The target is a DUF4160 domain-containing protein from Campylobacterales.

Target sequence: MNLPTVLRVDGFRFFFFSDEHLPIHIHVEKGDGYMRVELETFKVTKKYKLSTNDEKKILALIEEHQHELMGAWHEYFNC

Starting binder: HPLSRRELVRAFSRIMVLLLMLLDAHSPGDIRRIVEEIRAVLRRIDPSQIAEIRRKIAEAVGLEDDPEELKRAAERAIEALDEVIKELQ

Predicted structure:
């Protein structure tokens, strides 16, 4: 699937859909696991086959990289 | 030739993630990309192994030109697939 990766850390791949849809969501994959998080609120809207530890790591990474991810989103959608 | 039990669980888990993404996809391009990846995974599964759930998933993605019906069929497929994965594990 040809969706742009914006961050790859600790086996996690962070990417966006090609939509211009708010609120901004970041999609995360690791192995067979998947999580979808609202970028501005850290609200987890979907989670599949990720441990509580993986979820905590993902949320910490999103918080740590929030400005980078927001910047990437705006650059990807030219807004 | 047929996938091992472990490989089958992995293939169905991948389809589960793709179906979950499909529920949130709005652009025709993203829908098409997700559907094509589901089809690619389905092609790796021997039809004789788990014919009913494979057919249900294939029928759901055949609705790609009707996004509302596609998402309803995806929701049903997710529910059925979750049960199949639990039984295989």
């Amino acid at each position: 699937m040809n969706l742009p990766t914006v961050l790859r850390v600790d086996g996690f791949r962070f990417f966006f859909f090609s939509d211009e849809h708010l609120p901004i969501h970041i999609h995360v994959e690791k192995g067979d696991g998947y999580m979808r998080v609202e970028l501005e609120t850290f609200k987890v809207t979907k989670k599949y086959k990720l441990s509580t530890n993986d979820e905590k790591k993902i949320l910490a990474l999103i918080e740590e990289h929030q400005h980078e991810l927001m910047g990437a989103w705006h650059e990807y959608f030219n807004c | 030739h047929p996938l091992s039990r472990r490989e089958l669980v992995r293939a169905f888990s991948r389809i589960m993630v793709l179906l979950l993404m499909l529920l949130d996809a709005h652009s025709p391009g993203d829908i098409r990309r997700i559907v094509e990846e589901i089809r690619a995974v389905l092609r790796r599964i021997d039809p004789s192994q788990i014919a009913e759930i494979r057919r249900k998933i294939a029928e759901a993605v055949g609705l790609e030109d009707d996004p509302e019906e596609l998402k309803r069929a995806a929701e049903r497929a997710i529910e059925a697939l979750d049960e199949v994965i639990k039984e295989l594990q």

Every structure here is predicted, and every verdict on binding is computed from those structures rather than measured.

We begin with A25L+E37Y. The binder's loop residue A25 grazes target F17, and E37, on helix 2, hydrogen-bonds to the backbone of target M1. The mutant's predicted grip is looser than that of the parent, our best design so far. The leucine packs on F17, and the tyrosine lies against M1 and bonds to the target's N2 backbone. Binder S27 loses its hydrogen bond to target S18, so the added bulk may unsettle the loop.

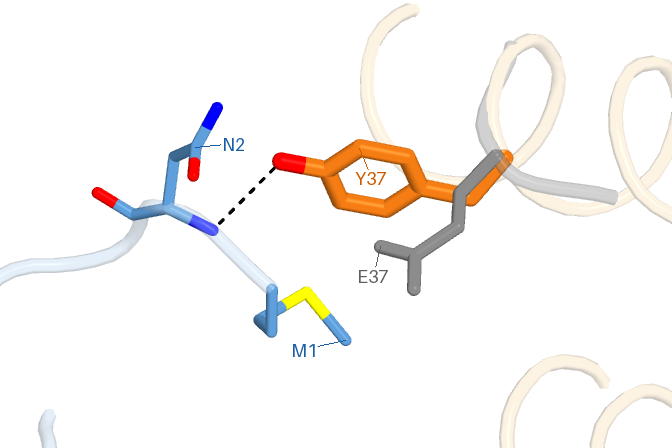
E37Y beside target M1 and N2, with the old side chain gray, the new one orange and target residues blue. In every panel, a dashed line is a polar contact in that particular model; a bond that most other predictions lack is treated as absent in the text.

Next is D24N+I85H. D24, on helix 1, forms salt bridges with target R36 and K46, while I85, on helix 4, skims target Y48. Predicted binding deteriorates sharply, and the model cannot place the binder with confidence. Losing the charge that pairs with two basic residues is a plausible cause, though the histidine may contribute.

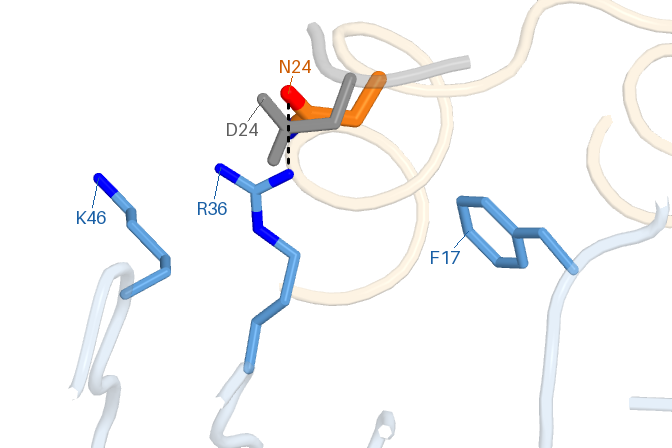
D24N with target F17, R36 and K46.

Now take M21F+I34Y. M21, on helix 1, nestles among target M1, F15, F17, E29 and Y34, and I34, on helix 2, brushes M1. In the prediction, the pair seems to hurt binding badly. No reliable complex emerges, perhaps because two rigid rings crowd the interface.

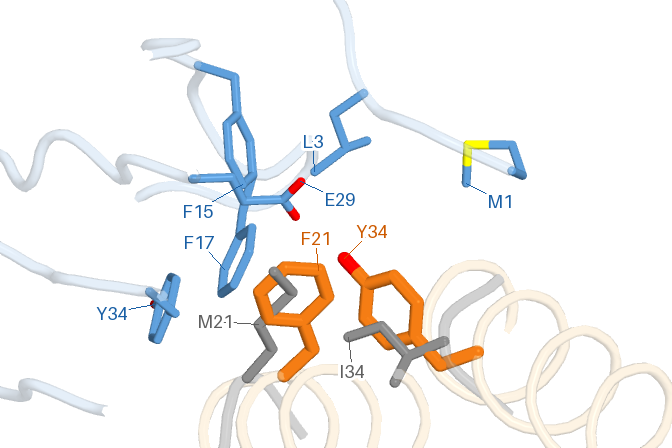
M21F+I34Y with target M1, F15, F17, E29 and Y34.

V17I changes a helix 1 valine that rests on target Y34 and Y48. The computed verdict is a loss. Isoleucine keeps both contacts and also reaches target D32 and G33. More contact need not mean a better fit, and this spot may have little room to spare.

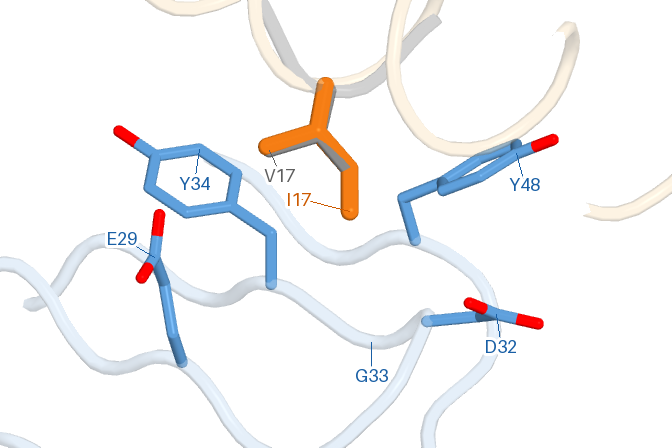
V17I with target D32, G33, Y34 and Y48.

L23Q replaces a helix 1 leucine that only just reaches target K46. Against the parent, the mutant ranks higher for predicted binding. Glutamine hydrogen-bonds to K46, and so does the backbone of binder L20. An amide probably suits the lysine's charged tip better than a hydrocarbon does. This becomes the parent.

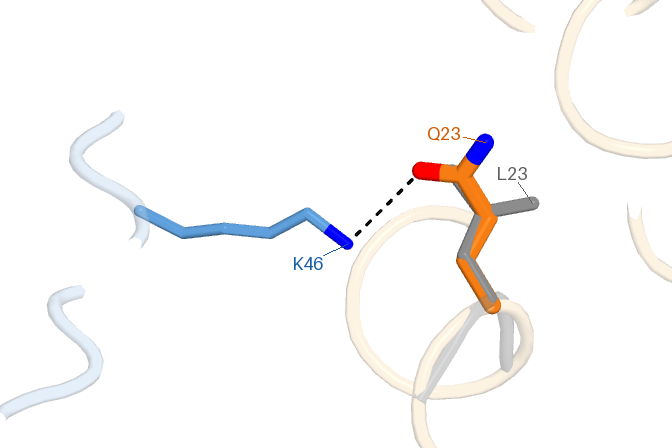
L23Q with target K46.

M21Q+I50E alters the methionine in that largely aromatic patch around target E29, along with a loop residue that has no stable contact. Incorporating the pair is expected to boost affinity. Q21 still packs on target F17 and Y34 and now hydrogen-bonds to E29, while binder L20 gains contact with Y34. E50 stays off the target, so glutamine is the likelier contributor, although it is not tested alone. Both are carried forward.

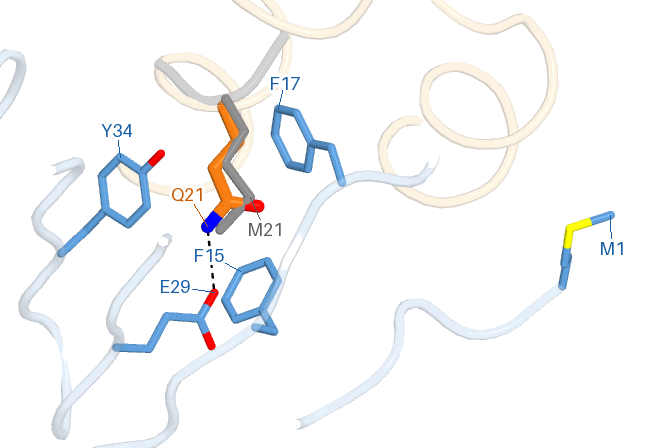
M21Q with target F15, F17, E29 and Y34.

In P2R+R33Y+Q89E, P2 has no lasting contact, R33 on helix 2 leans on target L3, and the terminal Q89 grazes target K49. The modelled grip is tighter than before. Y33 covers target N2 and L3, E89 forms a salt bridge with K49, and R2 stays clear. Better packing on the target's N-terminus may help, but the credit cannot be divided. All three join the parent.

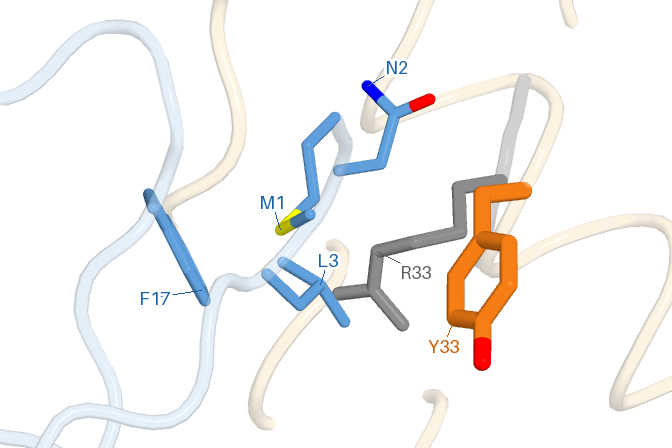
R33Y with target M1, N2, L3 and F17.

E89D shortens the acid that pairs with target K49. Predicted binding holds steady. Aspartate makes no persistent contact, which suggests that this salt bridge is worth little. We keep the parent.

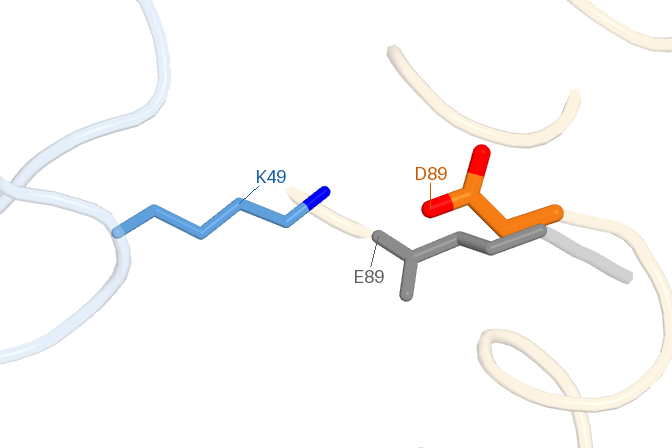
E89D with target K49.

Consider H26K+D30A. The binder's loop residue H26 packs on target H21, while D30, on helix 2, hydrogen-bonds to target N2 and S18 and touches L3. The pair seems to hurt computed binding. K26 bonds to target D19 through a backbone contact, but A30 hardly reaches the surface, and binder S27 lets go of S18. Dismantling the polar network around S18 is a likely cost.

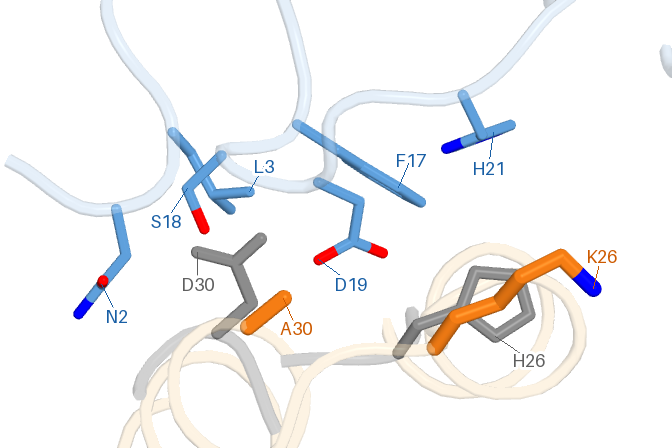
H26K+D30A with target N2, L3, S18, D19 and H21.

D24S+Y33K+E89D changes the aspartate bridging target R36 and K46, the tyrosine on target N2 and L3, and the glutamate at target K49. The predicted verdict is a heavy loss. Serine hydrogen-bonds to R36 but cannot form salt bridges, binder L20 and Q23 lose their bonds to K46, and K33 merely skims the N-terminus. Since E89D alone is neutral, suspicion falls on the other two substitutions.

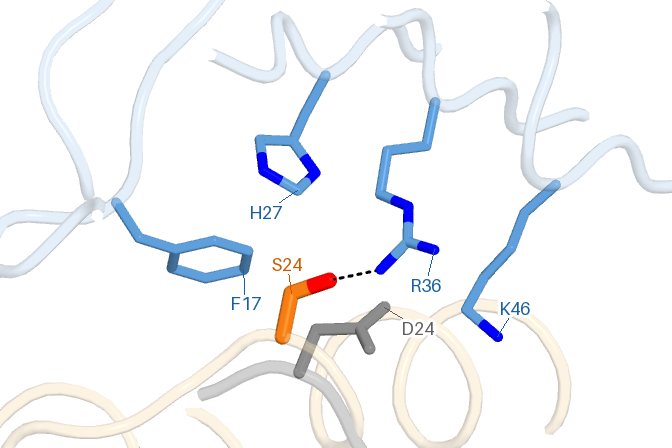
D24S with target F17, R36 and K46.

In R14H+Q21Y+E89W, all three old residues make polar contacts: R14 on helix 1 forms a salt bridge with target E29, Q21 hydrogen-bonds to E29, and E89 pairs with target K49. The mutant ranks far below the parent in predicted binding. Both salt bridges vanish. Y21 keeps the E29 bond and adds target L3 and F15, yet binder L20 and Q23 release target K46. The lost arginine, or a ring displacing the helix, could be responsible.

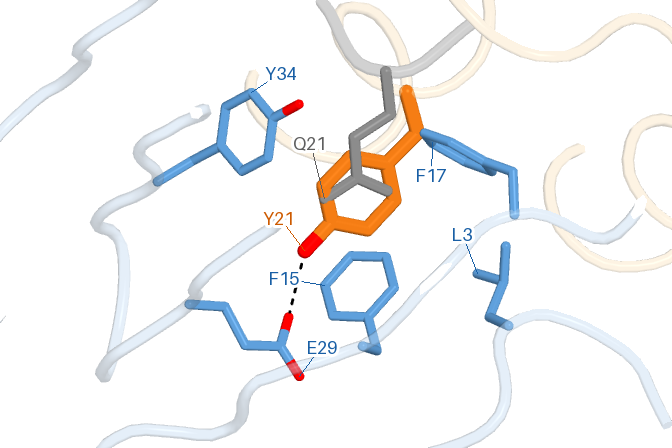
Q21Y with target L3, F15, F17, E29 and Y34.

Y33M+I85V replaces the tyrosine lying on target N2 and L3 and an isoleucine that brushes target Y48 and K49. Incorporating these is not expected to alter affinity. Methionine covers target M1, N2 and L3, and valine remains peripheral. Position 33 apparently can do without a ring if it still packs. The parent stays.

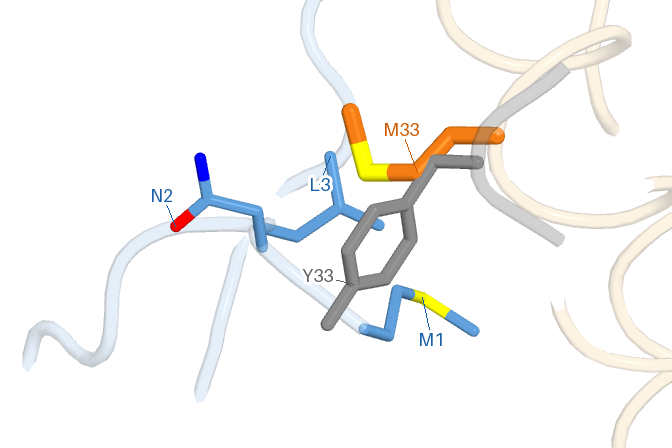
Y33M with target M1, N2 and L3.

V17M+Q21H changes two residues that touch target Y34, with V17 also on target Y48 and Q21 on F17 and E29. The predicted grip is much looser. M17 leaves Y48 for target E29 and D32. H21 still hydrogen-bonds to E29, but binder R14 loses its salt bridge there and Q23 its bond to target K46. The larger side chains may be crowding E29.

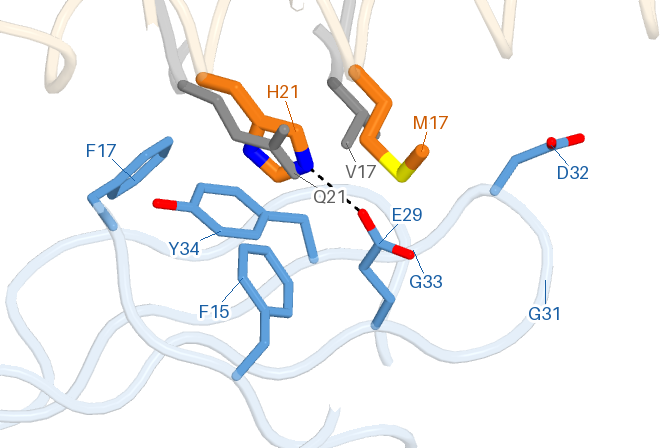
V17M+Q21H with target F15, F17, E29, D32 and Y34.

Q21E+Y33R takes the amide away from target E29 and the ring away from target N2 and L3. Computed binding deteriorates steeply. E21 puts a negative charge beside E29, and R33 trades packing for a hydrogen bond to N2. Repulsion is the likeliest explanation, though the substitution is not isolated.

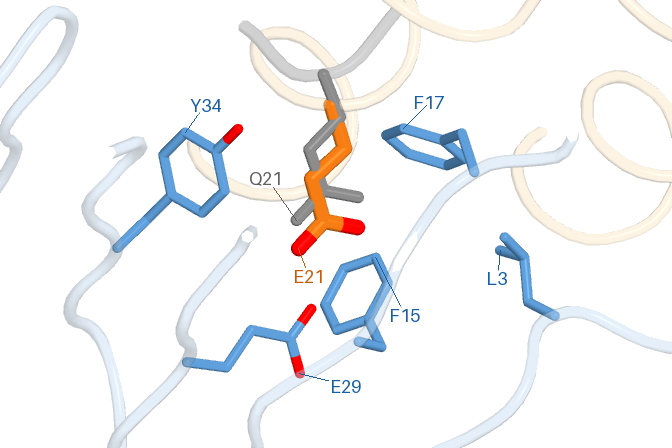
Q21E with target F15, F17, E29 and Y34.

D24Q alone replaces the aspartate paired with target R36 and K46. It seems to hurt predicted binding. Glutamine hydrogen-bonds to target Y34 and R36 and packs on F17, but the salt bridges go, as do the bonds from binder L20 and Q23 to K46. A longer, neutral side chain appears a poor match for this basic pair.

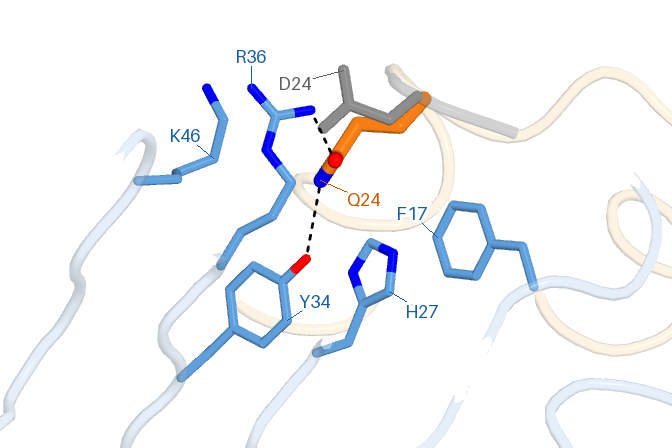
D24Q with target F17, Y34, R36 and K46.

In R14E+Q23Y+A25V, R14 pairs with target E29, Q23 bonds to target K46, and A25 now sits on target F17. The modelled verdict is a large loss. E14 has no stable contact, Y23 only packs on K46, and V25 stays on F17, while binder D24 loses its K46 salt bridge. Reversing a charge near E29 and weakening the hold on K46 probably both matter.

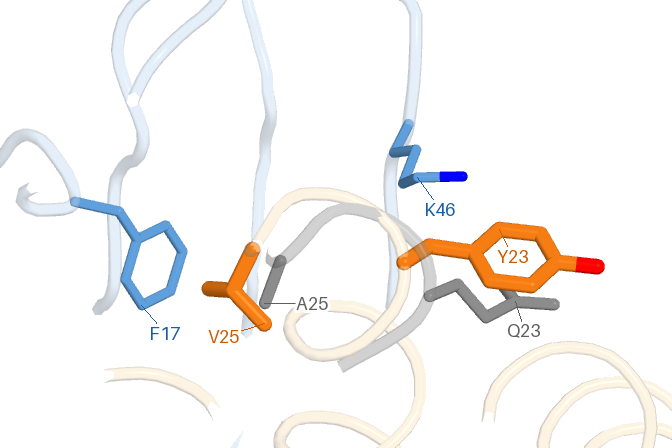
Q23Y+A25V with target F17 and K46.

D24E lengthens the acid that bridges target R36 and K46. It ranks below the parent for predicted binding. Glutamate keeps both salt bridges and adds packing on target F17, yet binder L20 and Q23 again lose their bonds to K46. Charge alone seems insufficient, and aspartate's short reach may hold the lysine where its other partners can meet it.

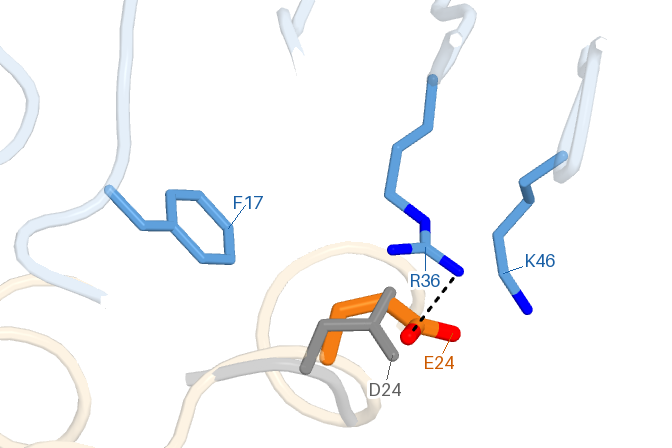
D24E with target F17, R36 and K46.

L20D+I34W replaces the helix 1 leucine lying across target Y34, K46 and Y48, and an isoleucine that grazes target L3. Incorporating the pair is expected to reduce affinity greatly. The model finds no trustworthy placement. Burying a charge against two tyrosines would be costly, and a bulky ring at 34 may add crowding.

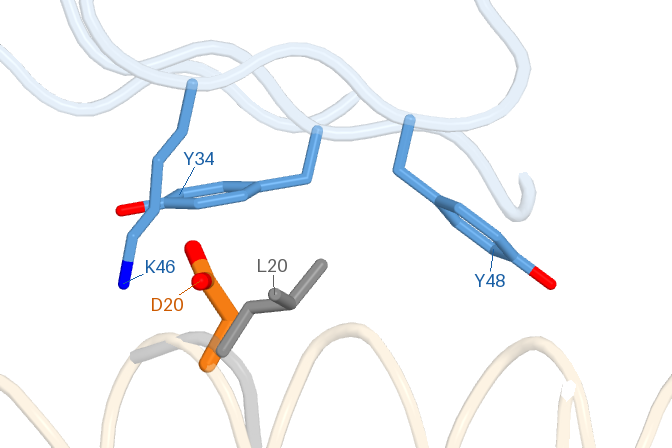
L20D with target Y34, K46 and Y48, with the mutant laid onto the parent's pose.

The best design therefore carries P2R+M21Q+L23Q+R33Y+I50E+Q89E. Its interface is confidently modelled, and its predicted binding is far better than that of the start.

Final binder: HRLSRRELVRAFSRIMVLLLQLQDAHSPGDIRYIVEEIRAVLRRIDPSQEAEIRRKIAEAVGLEDDPEELKRAAERAIEALDEVIKELE

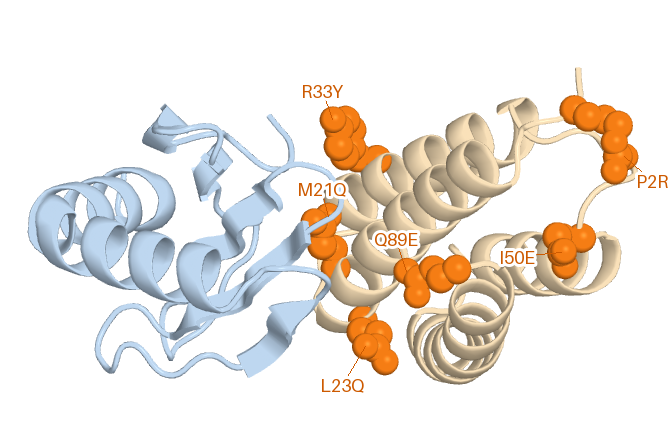
The final complex, with the target pale blue, the binder pale orange and side chains that differ from the start as orange spheres.

So what does this target want? The predictions favor a helix laid across its Y34 and Y48, with a compact valine at binder position 17 and a hydrophobic leucine at 20. Around these they favor matched polar groups: arginine at 14 and neutral glutamine at 21 for target E29, glutamine at 23 for target K46, and a short acid, aspartate, at 24 for both R36 and K46. Further along, they favor keeping binder S27 and D30 bonded to target S18, with tyrosine or methionine at 33 to cover the target's N-terminus. The salt bridge from binder position 89 looks optional.

The predictions argue against acids at binder positions 14, 20 and 21, rings at 21 and 34, and extra bulk at 17 and 25, although most of these appear only in combination. Above all, they disfavor added contacts that come at the expense of the hydrogen bonds to target K46.